Engineer: An arginine juts from a helix at this site, carrying a positive charge beside a stretch of leucine and valine. It belongs to our target, an antibiotic biosynthesis monooxygenase from Actinomycetes, and the binder is an antibody Fv.

Target: MHDGSVAIIITQRLNGHDLTGYERMNRRMVELVERQPGYLGRTSGVRADGSELVVIYFADEESLLAWKNLPEHLVAQRLGQERWYAEYEVRIAHVARSYAFTSPDGERSSRKEGSHG

Starting design: VH: DVQLQESGPSLVKPSQTLSLTCSVTGDSLTSDYWSWIRKFPGNRLEYMGYVNSDGYPGYNPSLKSRISITRDTSKNQYYLDLNSVTTEDTATYYCANFLPEYWGQGTLVTVSA VL: DIVLTQSPATLSVTPGNSVSLSCRASQSVDEFLHWYQQKSHESPRLLIKYADERVSGIPSRFSGSGSGTDFTLSINSVETEDFGMYFCQQLDSGPLTFGGGTKLEIK

In silico complex, binder last:
């Protein structure tokens, strides 16, 4: 994670239709975004209410805008509005600072903690 | 019901800028992506570019140095500017939404000395 | 750029007969292919979205099939109003491109 990077933050809820088609398009878009100039990383999760949170990081706003305006991405967005999304919200944020911690045991121990008690 | 209407000159001289306007009714420019497509003599279609719902354009790389697509949401109009035209730019020009589903009626622009 | 090759260039048919129009892509476009009809002096009309989804109001004699690189527009029992140009368009990769067209004409 880099100071001065930008993030696109997406909260989205599917309407339940054509989930297989959604998953196929989502894989296509993940593969495509990973090849974009300025792509720094992606993380996602499903929230307790079933909605999805996705964060994608880019080196600068120019790189983010190029991704947002890529015709393949625009087709996916239009198809999502037509078939898959009940709602979504997008925020653009600048990463002012970042820091991280990894326990010396964290990578292996995180899978084992609590489960062998 | 969405309707699109092209307007602008029907004759442009070589090296000049071709400028067209698309007037959109029945939908807001912020509700869709809006494009320019042209049909050459001989029935070849070319997707020239678009302006997205946030106002950012995307262009066919073959036109990238010559094309500009802009919009005015208060007039519900969007525009094509094509610089440095040659006789090879003679075509029927359509405005349309992104996919497209809705097309204007088209306007023939002839580039001739 | 993805090239779409439509064949035949011209297809002559007697009204009442059925025809198939071909569109072949230079690389896979999955299902992201549209079909358009353009009659003389008219704007193009979208017939089929995403390979096989008929647009509301389009007669059921029109259907689309295929995925990947090979696509077909079928017209069962051609009517006189169906004569004109037919174009395919891919929406898989930018720049978005059209095929060269098939002219459907009376035999």

How does the antibody sit?

Analyst: Every structure and binding change here is a computational prediction, with nothing observed experimentally. H: and L: mark the antibody's heavy and light chains, unprefixed residues are the target's, and numbering is sequential along each chain. That arginine, R78, forms a salt bridge with H:D32. The heavy chain also covers L65, K68, N69 and L74, while the light chain meets M25, V75, L79 and several charged residues.

Engineer: What does the candidate H:D32->Q + L:L91->I + L:G94->I do?

Analyst: It is predicted to bind far worse. H:D32 had the bridge to R78, L:L91 rested on V75, and the backbone of L:G94 hydrogen-bonded to E72. Losing a charge or crowding CDR-L3 could hurt, but the model finds no reliable placement, so no single replacement can be blamed.

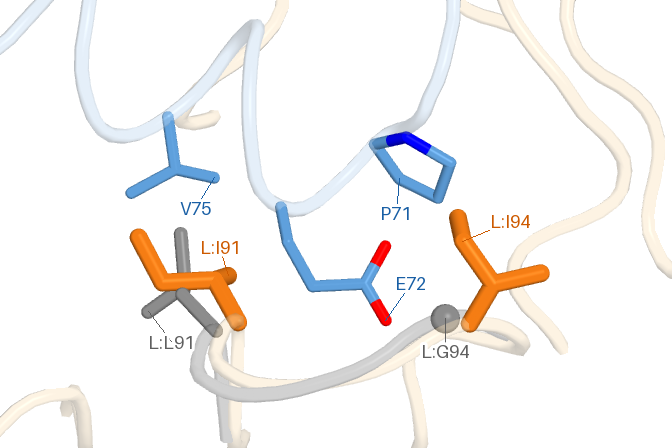
L:G94->I and L:L91->I, laid onto the earlier design's pose near P71, E72 and V75, with old side chains gray, new ones orange and target residues blue. Dashes in these pictures mark polar contacts in a single prediction; the text counts only contacts that most of the models share.

Engineer: And L:F32->I + L:E53->Y + L:L91->W?

Analyst: The predicted effect is strongly negative. This removes the ring lying against M25, R28 and L79, removes the charge paired with R83, and adds bulk at V75. The pose is again too uncertain to show new contacts or separate the causes.

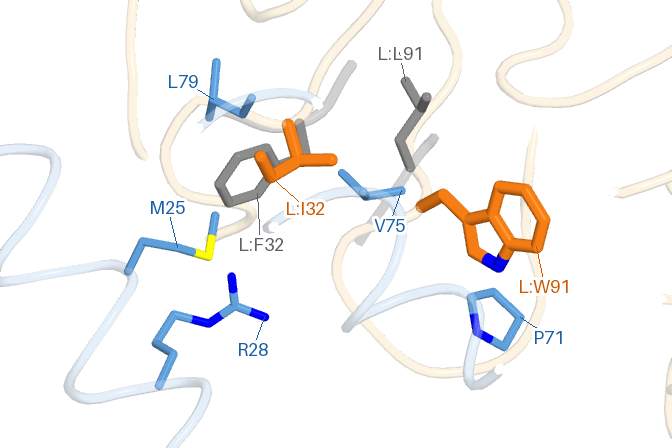
L:F32->I and L:L91->W with M25, R28, P71, V75 and L79.

Engineer: What about H:L99->D in CDR-H3?

Analyst: Predicted binding is about the same. Leucine leans on R78, and aspartate keeps that contact while adding a salt bridge. It also sits near the negative E82, so attraction and repulsion may cancel. Leucine stays.

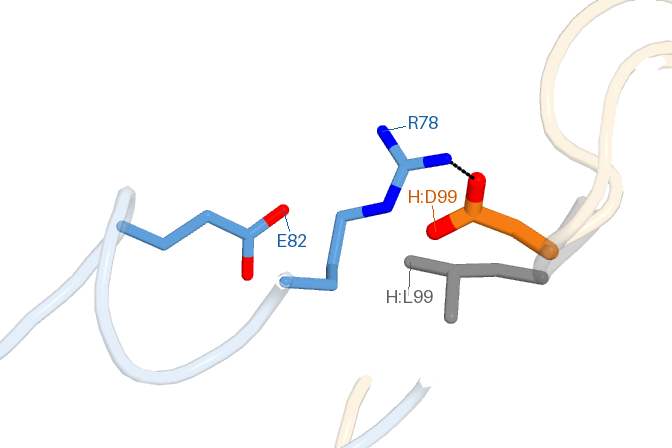
H:L99->D with R78 and E82.

Engineer: How does H:D32->H fare in CDR-H1?

Analyst: It is a poorer predicted binder. Aspartate pairs with R78, whereas histidine only grazes it. Histidine is mostly neutral, which probably makes it a weak partner for arginine.

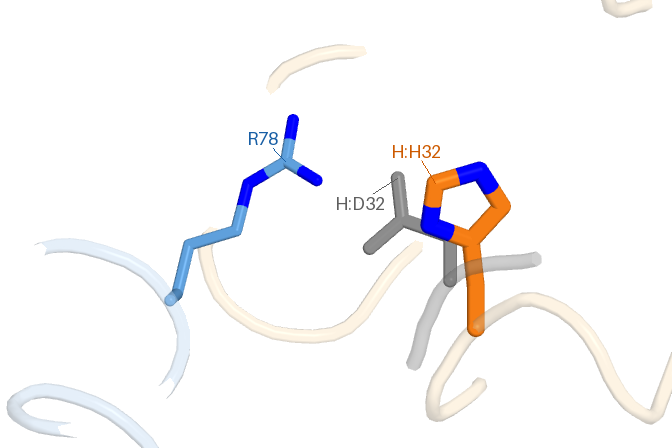
H:D32->H with R78.

Engineer: What happens with H:Y50->R in CDR-H2?

Analyst: By the model, it is less likely to bind. Tyrosine hydrogen-bonds to the backbone of N69 and lies against N69 and L74. Arginine keeps that bond and the L74 contact and adds a bond to N69, but H:P57 loses its backbone bond to N69. A flexible, charged side chain may suit this partly nonpolar spot less well than a ring.

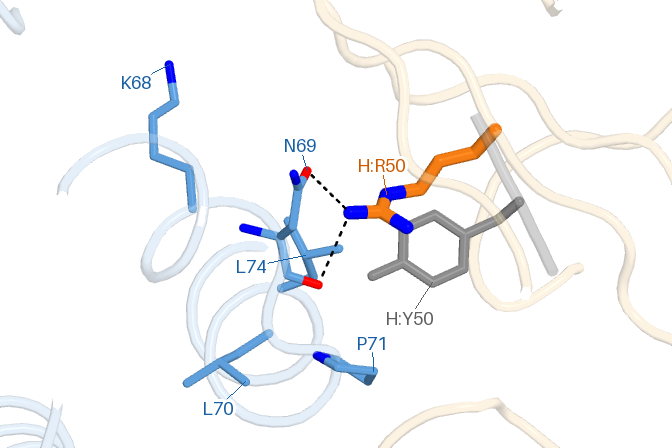
H:Y50->R with K68, N69, L70, P71 and L74.

Engineer: And H:D32->A?

Analyst: That is predicted to bind worse. Alanine makes no lasting contact with the target, so the R78 bridge disappears. Elsewhere H:Y50 gains P71 and L:F32 slips off R28. With both histidine and alanine falling short, the negative charge looks like what this position contributes.

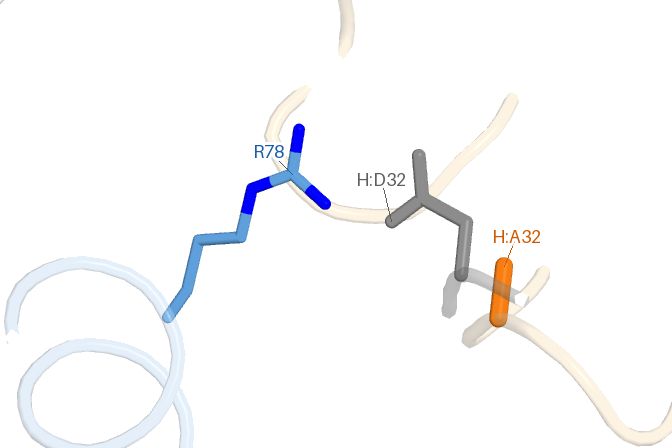
H:D32->A with R78.

Engineer: What does L:L96->F do in CDR-L3?

Analyst: The predicted effect is positive. Leucine has no consistent contact with the target, while phenylalanine reaches P71 and V75. The larger ring probably fills a gap over these nonpolar residues. It is carried forward, making this the best design so far.

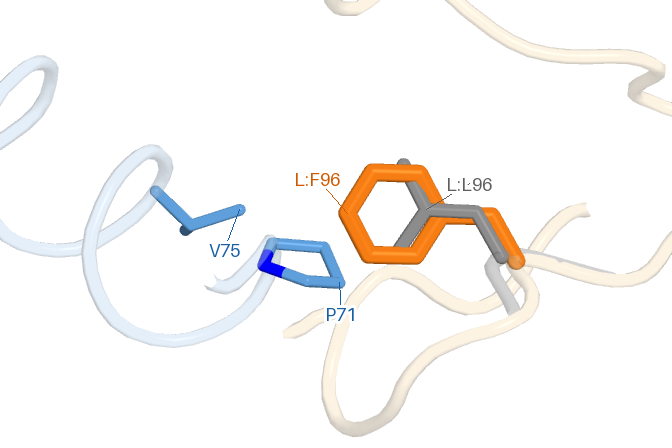
L:L96->F with P71 and V75.

Engineer: On that design, what about H:Y56->F in CDR-H2?

Analyst: Predicted binding is essentially unchanged. Either ring rests against L65, suggesting that the hydroxyl adds little. Tyrosine remains.

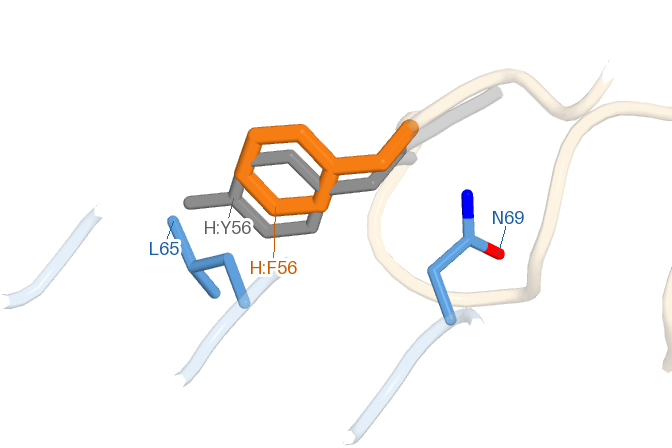
H:Y56->F with L65 and N69.

Engineer: And H:Y56->F + L:K49->Q + L:F96->M?

Analyst: This candidate is much less likely to bind, by the model, and has no dependable pose. The framework residue L:K49 only brushes E82 in the best design so far, while L:F96 covers P71 and V75. Since H:Y56->F is neutral alone, suspicion falls on the light-chain replacements, though neither is isolated.

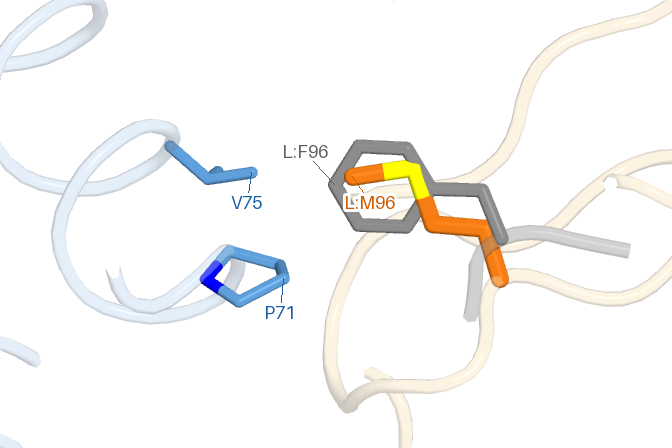
L:F96->M with P71 and V75.

Engineer: How about L:F32->H in CDR-L1?

Analyst: It is predicted to bind worse. Phenylalanine spans M25, R28 and L79, but histidine keeps only L79. New hydrogen bonds join L:Y50 to E82 and L:S93 to R28, while H:Y33 loses its bond to Q77 and L:E31 a bridge to R83. The smaller, more polar ring seems to cover this patch less well.

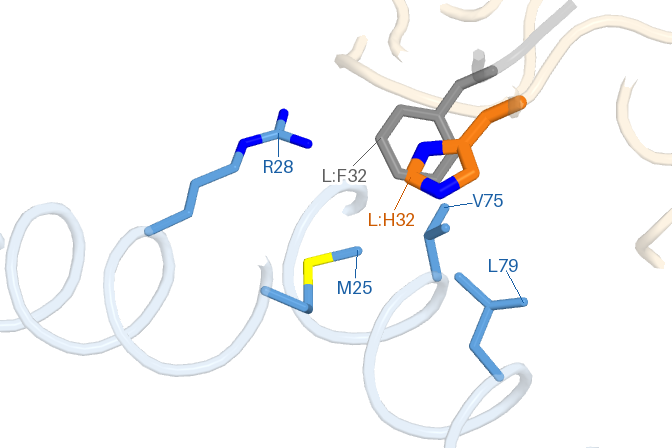
L:F32->H with M25, R28, V75 and L79.

Engineer: And L:F32->V?

Analyst: That is a much poorer predicted binder. Valine only skims M25 and V75. The same Q77 and R83 contacts disappear, along with the bond from H:P57 to N69. Valine is nonpolar but short, so reach probably matters here too.

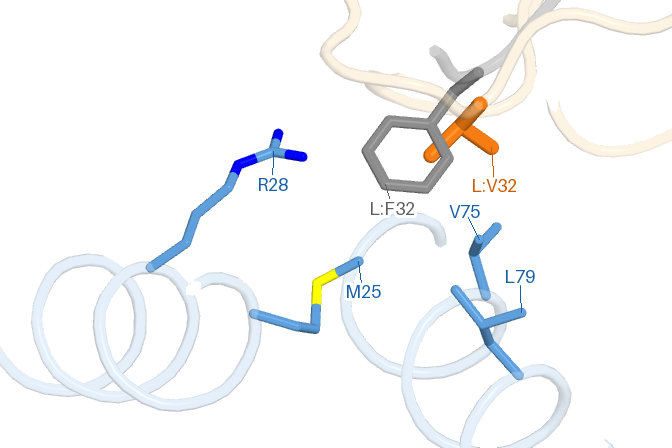
L:F32->V with M25, R28, V75 and L79.

Engineer: What comes of H:Y33->N in CDR-H1?

Analyst: It is more likely to bind, by the model. Tyrosine touches L74 and hydrogen-bonds to Q77, and asparagine keeps only the L74 contact. The contacts don't explain the gain, though a smaller side chain might fit more easily. The best design so far now carries H:N33 and L:F96.

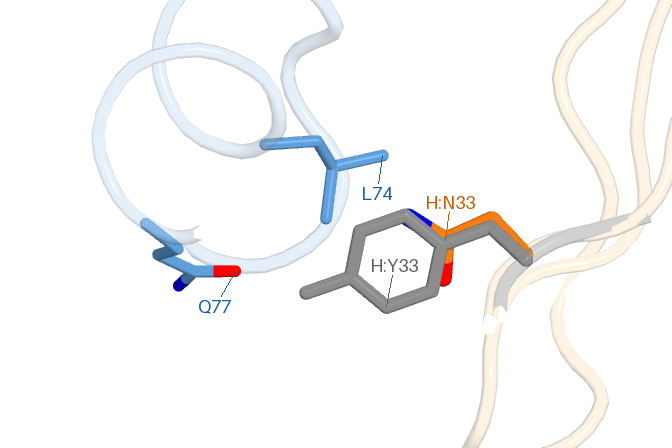
H:Y33->N with L74 and Q77.

Engineer: What about H:P57->T + L:F32->I + L:D92->F?

Analyst: The predicted effect is roughly neutral. Threonine preserves proline's backbone bond to N69. Isoleucine loses the ring's broad coverage and only lightly meets M25, V75 and L79. L:F92 keeps a backbone bond to R28 but trades aspartate's salt bridge for a ring against that arginine. Elsewhere H:Y56 gains N69, and L:Y50 gains E82 and R83. Gains and losses may offset each other, and nothing is carried forward.

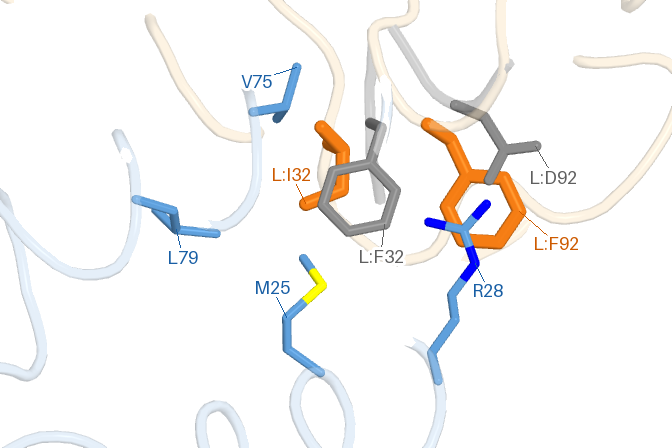
L:F32->I and L:D92->F with M25, R28, V75 and L79.

Engineer: And H:N52->A + H:P57->T + L:D92->F?

Analyst: This is a better predicted binder. In CDR-H2, positions 52 and 57 give up their hydrogen bonds to N69, but H:D54 gains one and regains its starting salt bridge to K68, while H:Y56 reaches A66. L:F92 again lies against R28 with the backbone bond intact, as L:F32 leaves that arginine. A ring can suit arginine's flat charged group and long stem, but no replacement earns the credit alone. All three join the best design so far.

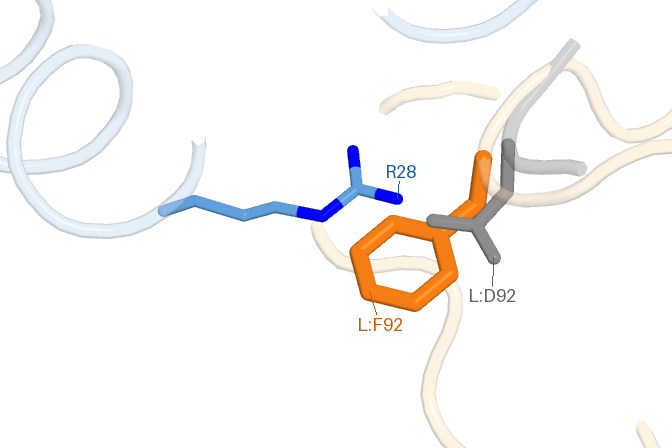
L:D92->F with R28.

Engineer: What does H:D54->W + L:L91->D + L:F92->I do?

Analyst: It is predicted to bind much worse. Tryptophan lies against K68 and L74, without aspartate's bridge to K68 or bond to N69. L:D91 puts a charge against the nonpolar V75, and L:I92 still touches R28 but loses the backbone bond. Neighbors shift too, with new contacts on V75 and R83 and losses on A66, P71 and L74. The lost polar pairings and mismatched charge are plausible causes, but they can't be separated.

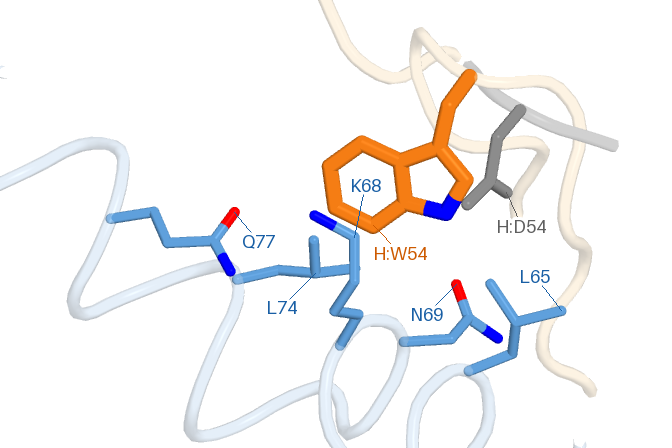
H:D54->W with L65, K68, N69, L74 and Q77.

Engineer: How does H:L99->Q + L:K49->W + L:Y50->E fare?

Analyst: The predicted effect is negative. Glutamine hardly reaches R78, where leucine rested. Tryptophan touches L79 and E82 but cannot form the salt bridge that lysine makes with E82 in the best design so far. In CDR-L2, glutamate meets L79 and R83, putting a charge where a ring covered L79. Any of these could contribute.

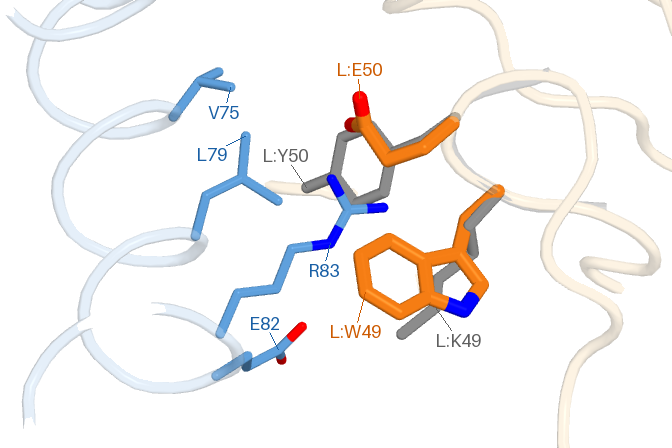
L:Y50->E and L:K49->W with V75, L79, E82 and R83.

Engineer: What about H:N33->Y?

Analyst: The reversal is predicted to bind worse. Tyrosine keeps the L74 contact and adds a hydrogen bond to N69, and L:S93 gains one to E72. The contacts again don't account for the result, but the predictions prefer asparagine in both backgrounds, so it stays.

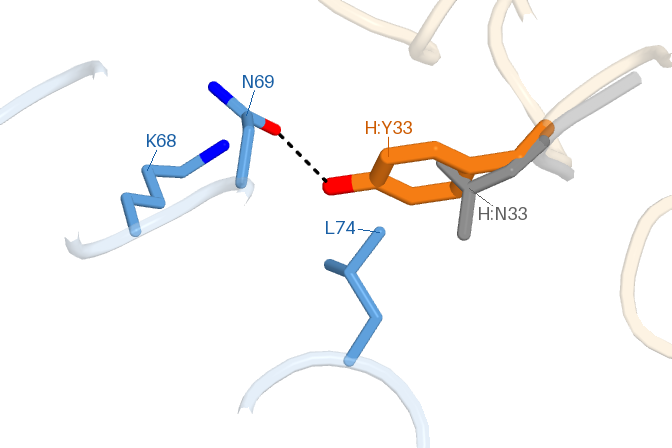
H:N33->Y with K68, N69 and L74.

Engineer: Which design comes out best overall?

Analyst: The one carrying H:Y33->N + H:N52->A + H:P57->T + L:D92->F + L:L96->F. It is predicted to bind far better than the start, and the model is confident in its interface.

Its sequences: VH: DVQLQESGPSLVKPSQTLSLTCSVTGDSLTSDNWSWIRKFPGNRLEYMGYVASDGYTGYNPSLKSRISITRDTSKNQYYLDLNSVTTEDTATYYCANFLPEYWGQGTLVTVSA VL: DIVLTQSPATLSVTPGNSVSLSCRASQSVDEFLHWYQQKSHESPRLLIKYADERVSGIPSRFSGSGSGTDFTLSINSVETEDFGMYFCQQLFSGPFTFGGGTKLEIK

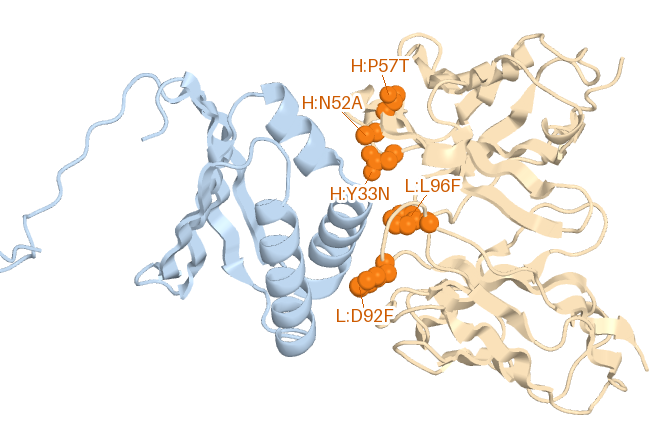
The whole final complex, with the target pale blue, the binder pale orange and side chains that differ from the start as orange spheres.

Engineer: So what does this target want from a binder?

Analyst: The predictions favor nonpolar cover over P71, L74, V75 and L79, with complementary charges around it. Single replacements support phenylalanine at L:96 over P71 and V75, phenylalanine at L:32 against M25 and L79, aspartate at H:32 for R78, tyrosine over arginine at H:50, and asparagine over tyrosine at H:33. H:56 accepts tyrosine or phenylalanine, and H:99 leucine or aspartate.

Support is less direct for L:F92 against R28, L:L91 against V75 and L:Y50 against L79, as it is for the salt bridges from H:D54 to K68, L:K49 to E82 and L:E53 to R83, since these change only in combinations. L:E31 pairs with R24 but is never varied.

The predictions argue against neutralizing H:D32, shrinking L:F32 on its own and, more tentatively, placing charges against V75 or L79. Extra polar contacts alone are a poor guide, because several candidates gain them with no improvement in predicted binding.